The target is a DUF2188 domain-containing protein from Mycobacteriaceae.

Target sequence: MVTYLLSESTEGWVLYDDAGRTALLPGDLNTVLLDAAKVMRENGDQVHGGWTAVPGTEVQTLRFLPR

Starting nanobody, numbered sequentially: QVQLVESGGGLVQPGGSLRLSCAASGIISSLYIMGWYRQAPGKQRELVARSLTDVVTNYADSVKGRFTISRDNDKSTVYLQMNSLKPEDTAVYYCNILQFDLEDITSSDSWGQGTQVTVSS

This is the structural model for those sequences.
């Protein structure tokens, strides 16, 4: 089971996982949540679930929780 | 169908405060963003604040430090606390909900009818 994170950056959000894959997703969160689902599906991973906050001091970060 | 009921607008002096509320019903998605947009006469509608969770929020630069969005954890209700109001904040404020279907990679918007906020001495 692959764990996905989304972290805010200056140009958008970075999607990354514990398998070492990364993708820069430009735009705001409204666009980024759909684009993240596309990347996850292209990687062969489950997209059914939701994103929850991971508390941090510098940048907003979300963790995907599969259902 | 999603229905949005907005309240809390009105007339206030500069430096004053207002609290907007928006209650949504008929939400079918487990993943949705609620937010506030505003439109002044002759201008495009612009984002004011939005919330995905209690913690993950975004604000327009012009309102940071003055406005606070919050959500009721167990309800589909979003609030906008507006402090230190300026004449430039005068606009119709709209509640918005964006529902996501990640399986279909789609989203859909629903909008409230708007509530007038007027900041004038």
């Amino acid at each position: 089971m692959v764990t996905y994170l989304l972290s805010e950056s200056t140009e958008g959000w970075v999607l990354y996982d514990d398998a070492g894959r990364t993708a820069l997703l430009p735009g705001d969160l409204n666009t980024v949540l759909l684009d993240a689902a596309k990347v996850m599906r292209e990687n062969g991973d489950q997209v059914h679930g939701g994103w929850t906050a991971v508390p941090g001091t510098e940048v907003q970060t979300l963790r995907f929780l599969p259902r | 169908q999603v229905q949005l009921v907005e309240s809390g607008g009105g007339l206030v002096q500069p430096g004053g405060s207002l609290r907007l509320s928006c209650a949504a019903s008929g939400i079918i998605s487990s993943l949705y963003i609620m937010g506030w947009y505003r439109q002044a006469p002759g201008k495009q509608r612009e984002l004011v604040a939005r919330s995905l969770t209690d913690v993950v929020t975004n604000y327009a630069d012009s309102v940071k430090g003055r406005f606070t969005i919050s959500r009721d954890n167990d309800k589909s209700t979003v609030y906008l606390q507006m402090n230190s109001l300026k004449p430039e904040d005068t606009a119709v404020y709209y509640c918005n909900i964006l529902q996501f279907d990640l399986e279909d990679i789609t989203s859909s918007d629903s909008w409230g009818q708007g509530t007038q906020v007027t900041v004038s001495s």

All structures and effects of sequence changes described here come from computation, not measurement.

## Position 52

The first mutant is L52->D in CDR2, where the leucine rests against target L29 and L62. Compared with the starting design, our reference for now, predicted binding is weaker. The mutant has no reliable docked pose, probably because a carboxylate is costly to bury between two leucines.

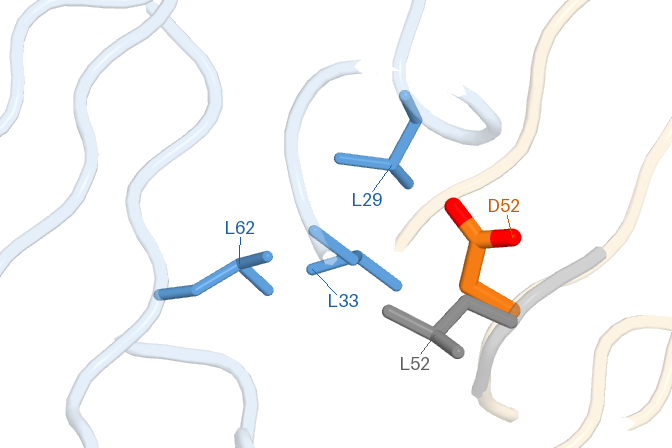
L52->D overlaid on the reference pose near target L29, L33 and L62, with the old side chain gray, the new one orange and target residues blue. Each close-up shows one of several predicted models, with close polar atoms joined by dashes; the text follows the consensus of the predictions, so the two can differ.

## Positions 50, 57, 105 and 107

This mutant combines R50->K and T57->L in CDR2 with I105->W and S107->V in CDR3. R50 forms a salt bridge with target D28 and a hydrogen bond to N30, while the T57 backbone bonds to target Q60. I105 lies against target L34, A37, K38 and R41, and S107 grazes L34.

The set weakens predicted affinity. No dependable pose emerges, and this mutant alone can't tell us which change is responsible.

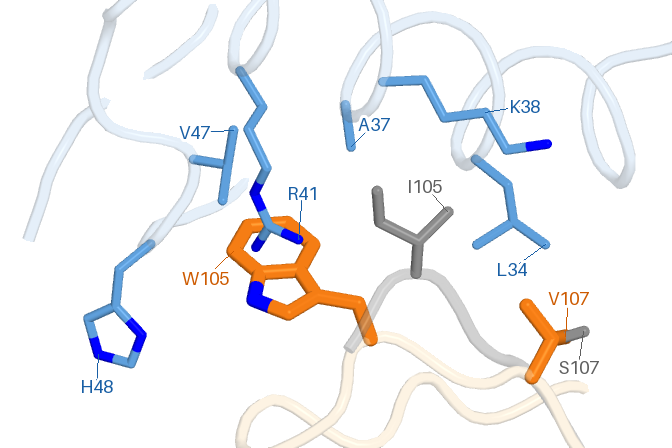
I105->W and S107->V overlaid on the reference pose near target L34, A37, K38 and R41.

## Position 105

Now I105->W is made by itself, replacing the isoleucine that sits on the target helix at L34, A37, K38 and R41. This hurts modelled binding, again leaving the placement uncertain. The indole is likely too bulky for that stretch of helix. It could account for the previous result, though that doesn't clear the other three changes.

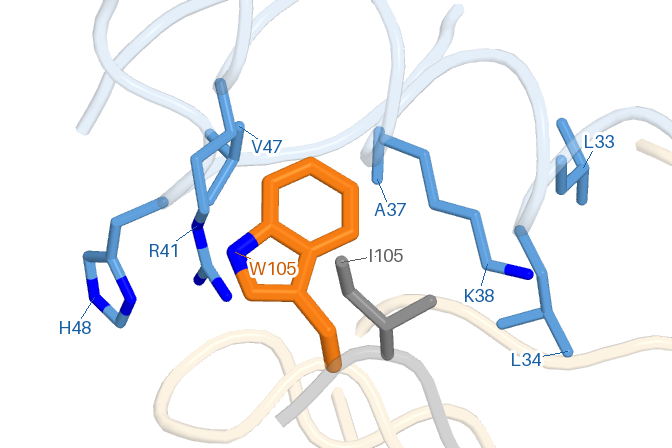
I105->W overlaid on the reference pose beside target L34, A37, K38 and R41.

## Position 50

R50->N replaces the CDR2 arginine that pairs with target D28 and hydrogen-bonds to target N30. Predicted affinity increases greatly, and this mutant becomes the reference.

The binder's N50 keeps a bond to target N30 but gives up the salt bridge. Elsewhere, binder Y37 gains a bond to N30 and binder V56 meets target W13. My reading is that the shorter side chain lets this face settle in, which is worth more than the ion pair.

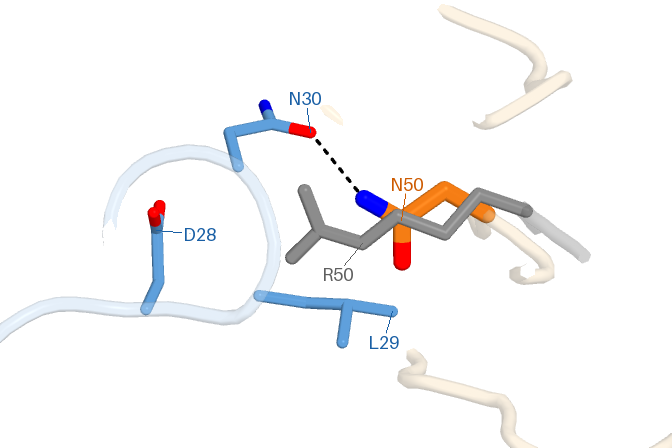
R50->N with target D28, L29 and N30.

## Position 105 again

I105->Y puts a phenol in place of the isoleucine covering target L34, A37, K38 and R41. Against the new reference, computed binding is weaker.

The tyrosine keeps three of those partners but loses L34. Binder T53 and E103 pick up target A53 and V47 respectively, while binder V56 leaves target W13. Taken with the tryptophan result, this suggests that a compact aliphatic group fits the helix better than a large ring.

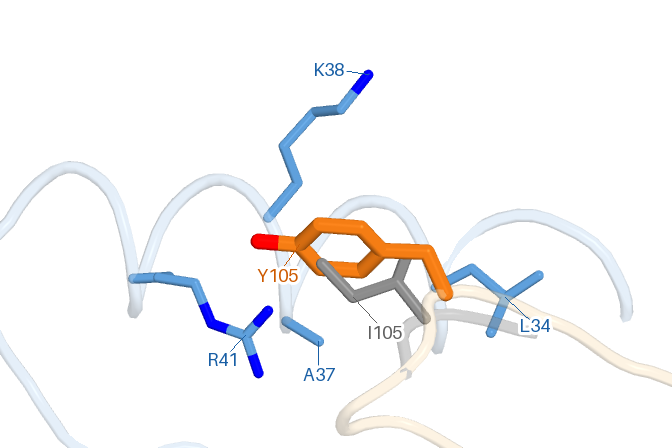
I105->Y against target L34, A37, K38 and R41.

## Position 102

L102->G removes a CDR3 side chain that touches target L33 and A37. The change sharply weakens predicted affinity, and the binder no longer has a well-defined placement. Glycine leaves that nonpolar patch uncovered and makes the loop more flexible, and either could contribute.

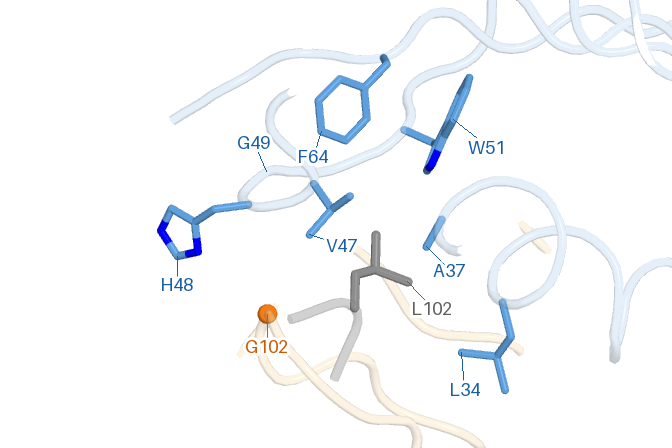
L102->G overlaid on the reference pose near target L34, A37, V47 and W51.

## Position 31

L31->H changes a CDR1 leucine that leans on target L33. It neither clearly helps nor hurts modelled binding, so the reference keeps leucine.

The histidine holds on to L33, reaches target G50 and W51, and hydrogen-bonds to the W51 backbone. Binder E103 also gains target V47. The new bond may only repay the cost of stripping water from the imidazole, a reminder that extra contacts need not bring a gain.

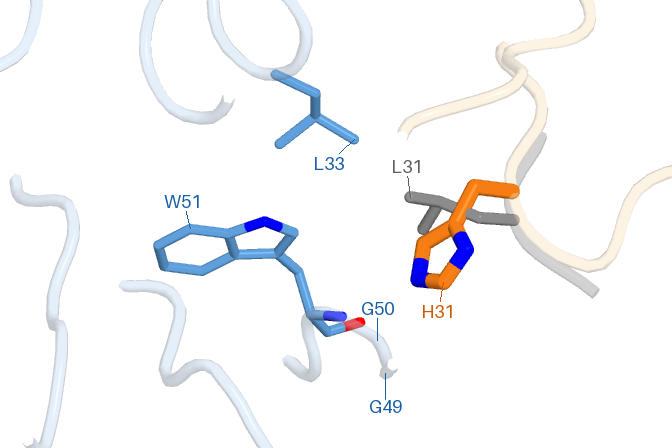
L31->H with target L33, G50 and W51.

## Position 100

F100->R swaps out the CDR3 ring lying on target L33 and L34. Relative to the reference, predicted affinity drops steeply, and no convincing complex forms. A flexible, charged side chain is presumably a poor substitute for a flat hydrophobic face on two leucines.

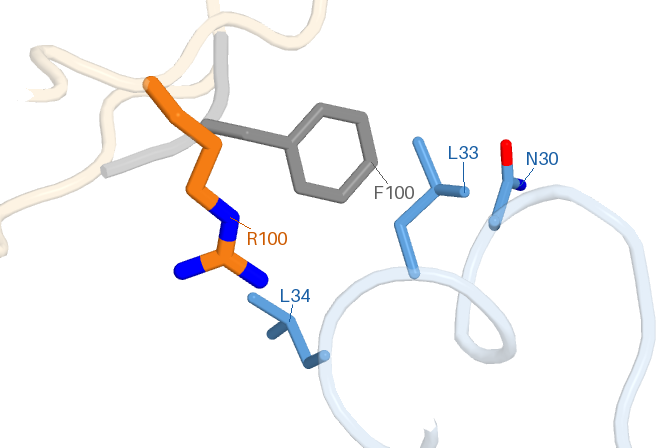
F100->R overlaid on the reference pose at target N30, L33 and L34.

## Position 107

S107->D alters a CDR3 serine that only brushes target L34. Predicted binding is far weaker than for the reference, with no trustworthy pose. So light a contact doesn't explain so large a loss. A charge beside the leucine, or a disturbed loop shape, might be involved.

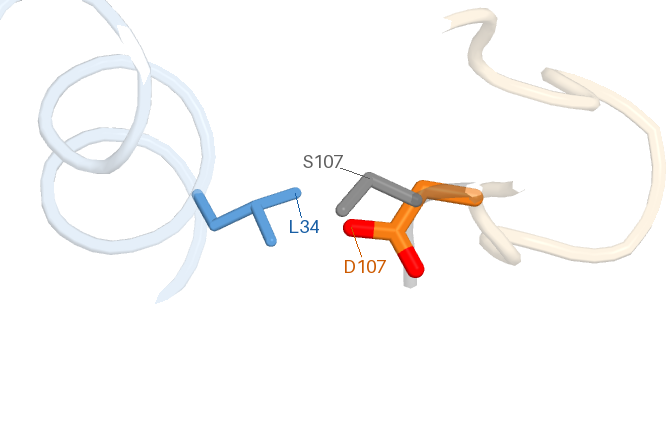
S107->D overlaid on the reference pose next to target L34.

## Positions 33, 56, 98 and 104

Here I33->T in CDR1 and V56->I in CDR2 come with L98->V and D104->E in CDR3. I33 touches target L29, V56 touches target W13, L29, Q60 and L62, and L98 touches target N30. D104 has no consistent partner.

Together they improve predicted affinity, and all four go into the reference.

T33 packs against and hydrogen-bonds to target N30, while binder Y37 loses its bond there. I56 trades target L29 for A53 and keeps its other partners. V98 stays on target N30, and E104 just reaches target R41. The new polar partner for N30 and the larger side chain at 56 are plausible contributors, but neither is isolated.

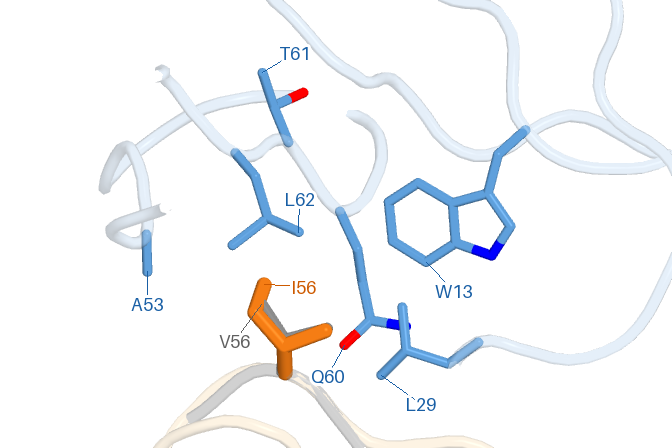
V56->I among target W13, L29, A53, Q60 and L62.

## Positions 50, 100, 102 and 103

This mutant carries N50->A, F100->L, L102->I and E103->S. In the reference, N50 lightly touches target L29 and N30, F100 covers target N30, L33 and L34, and L102 meets target A37. E103 packs on and hydrogen-bonds to target H48, and its backbone bonds to R41.

The combination badly hurts modelled binding. The binder shifts, L100 keeps only target L33, and A50, I102 and S103 have no stable contacts. Binder V55 also loses target A53, and I56 loses target W13 and Q60. Several supports seem to go at once, so I can't apportion the blame.

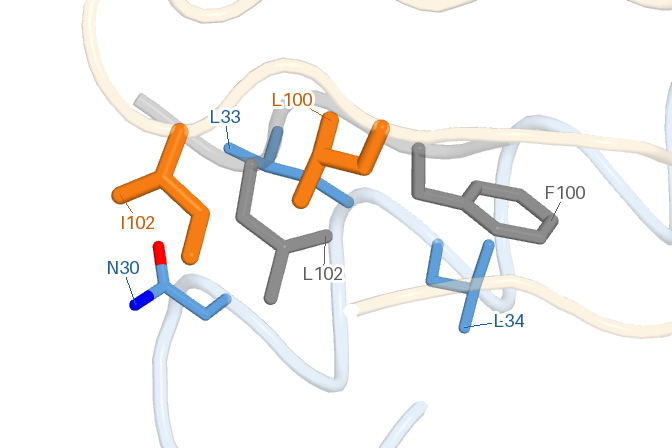
L102->I and F100->L near target N30, L33 and L34, with the old binder overlaid on the new pose.

## Position 100 again

F100->P replaces the phenylalanine spanning target N30, L33 and L34. Predicted affinity falls a long way, and the pose becomes unreliable. Proline is largely nonpolar, but it lacks the ring's reach and restricts the backbone, so it probably cannot cover the same surface.

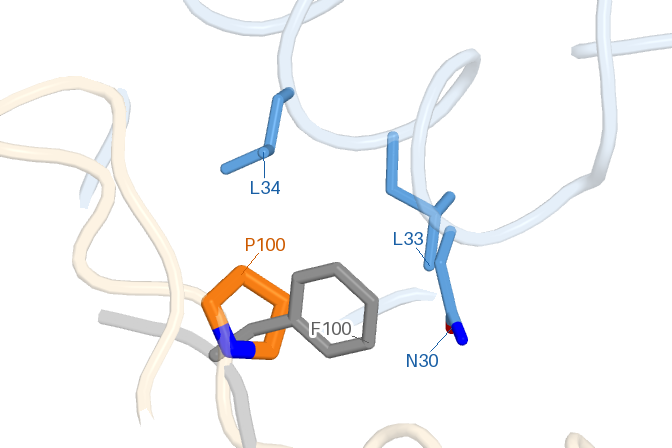
F100->P beside target N30, L33 and L34.

## Position 102 again

L102->F enlarges the leucine that sits on target A37. Computed binding comes out weaker than the reference's. The ring contacts target L33 and W51 instead of A37. Since glycine also loses, this site appears to need a hydrophobic side chain of about leucine's size and shape.

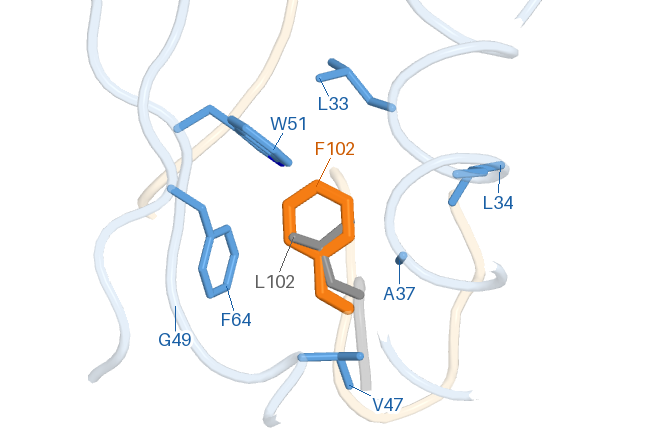
L102->F with target L33, A37 and W51.

## Another substitution at position 100

F100->Y adds a hydroxyl to the ring on target N30, L33 and L34. This lowers predicted affinity.

The tyrosine keeps all three partners and hydrogen-bonds to the N30 backbone. Binder Y37 and N50 gain bonds to target N30 too, and N50 packs against target L29. These contacts don't explain the loss, though partly burying the hydroxyl may cost more than its bond returns.

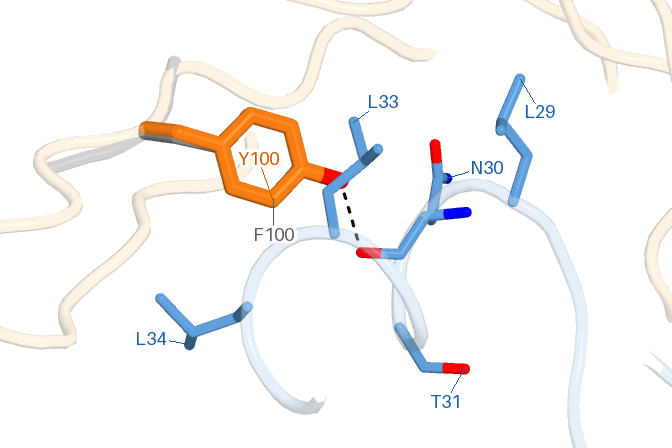
F100->Y against target N30, L33 and L34.

## Position 58

N58->E changes a CDR2 asparagine that only skims target E8, W13, L29 and Q60. It helps modelled binding and is carried into the reference.

The glutamate packs against target D28 and L29 and hydrogen-bonds to the L29 backbone. Binder N50 regains its bond to target N30, while binder V55 loses its packing on target A53. An acid beside D28 looks unpromising, but its extra length probably lets it reach a backbone NH, a good partner for a carboxylate.

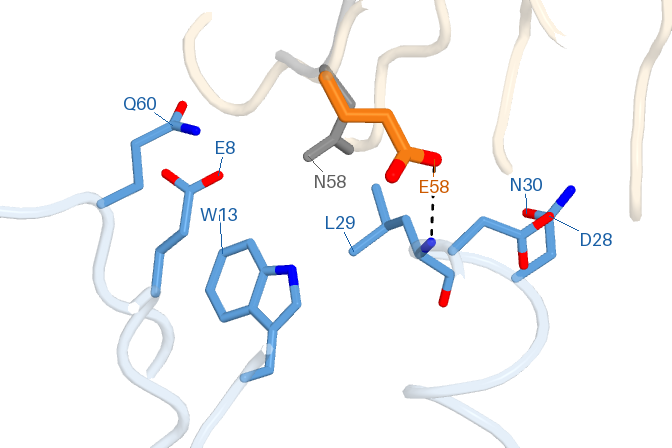
N58->E with target W13, D28, L29 and N30.

## Positions 56, 58, 106 and 107

The changes are I56->V, E58->P, T106->V and S107->D. I56 contacts target W13, A53, Q60 and L62, and E58 holds target D28 and L29. T106 grazes target L34, which S107 now packs against.

Predicted affinity decreases heavily, with no credible pose. S107->D was very damaging alone in an earlier reference and may suffice here. Proline also cannot reproduce the glutamate's side-chain hydrogen bond.

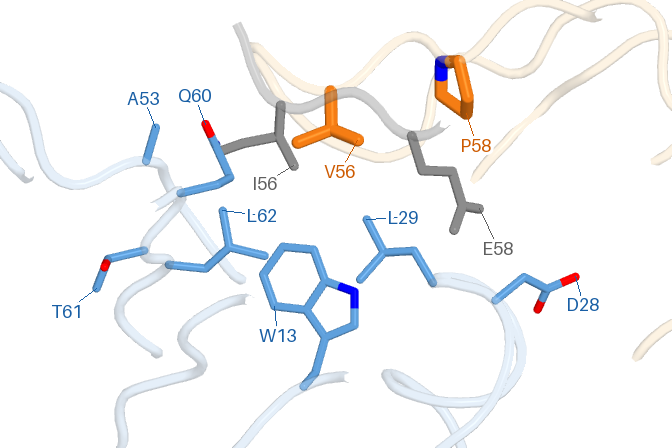
I56->V and E58->P overlaid on the reference pose near target W13, D28, L29 and L62.

## Positions 55, 58, 100 and 104

This mutant has V55->L, E58->I, F100->I and E104->K. V55 lightly touches target A53 and Q60, and E104 grazes target R41. E58 engages target D28 and L29, while F100 covers target N30, L33 and L34.

Predicted binding is much weaker than for the reference. L55 remains marginal, I58 moves to target W13, and I100 only brushes target N30 and L34. K104 has no lasting partner, and binder S107 loses target L34. Losing both the L29 backbone bond and the aromatic packing is a likely cause, though the changes aren't separated.

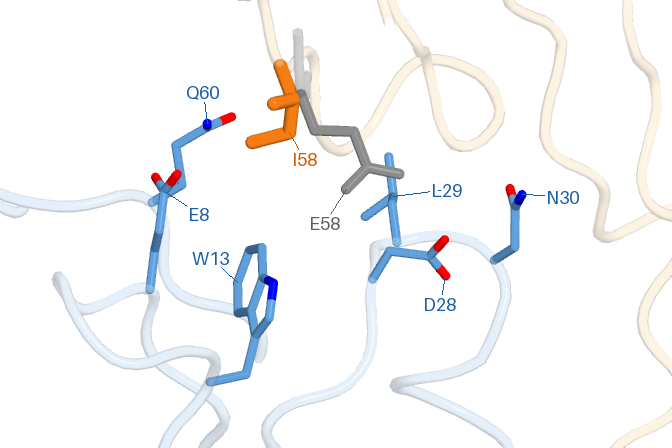
E58->I near target W13, D28 and L29.

## What this target wants

The best design overall carries I33->T, R50->N, V56->I, N58->E, L98->V and D104->E. Its interface is confidently modelled, and its predicted binding is far better than that of the start.

Sequence: QVQLVESGGGLVQPGGSLRLSCAASGIISSLYTMGWYRQAPGKQRELVANSLTDVITEYADSVKGRFTISRDNDKSTVYLQMNSLKPEDTAVYYCNIVQFDLEEITSSDSWGQGTQVTVSS

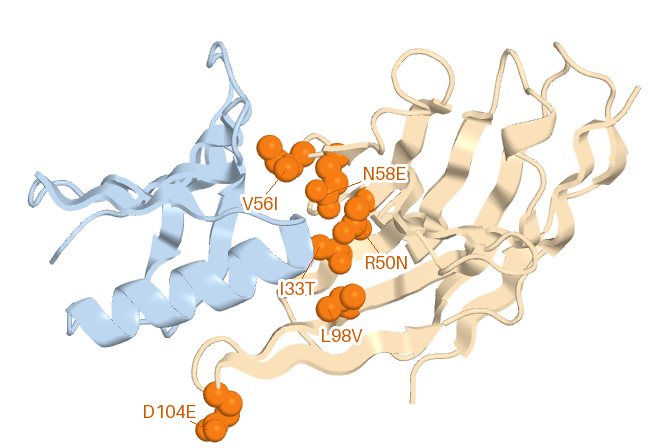
The whole final complex, with the target pale blue, the binder pale orange and side chains that differ from the start as orange spheres.

The predictions favor closely fitted hydrophobic CDR3 side chains on the target helix from L33 to R41: phenylalanine at binder position 100, leucine at 102 and isoleucine at 105. Binder E103 adds hydrogen bonds to target R41 and H48, though it is never changed alone. In CDR2, L52 and I56 cover the nonpolar surface around target L62, and the T57 backbone bonds to target Q60.

Around target D28 to N30, the predictions favor polar partners: asparagine rather than arginine at binder position 50, and glutamate at 58 to reach the L29 backbone. Threonine at 33 fits this pattern, but is supported only as part of a group. Position 31 tolerates leucine or histidine.

The changes to avoid, as modelled, are aspartate at binder positions 52 or 107, large rings at 102 or 105, glycine at 102, and arginine, proline or even tyrosine at 100.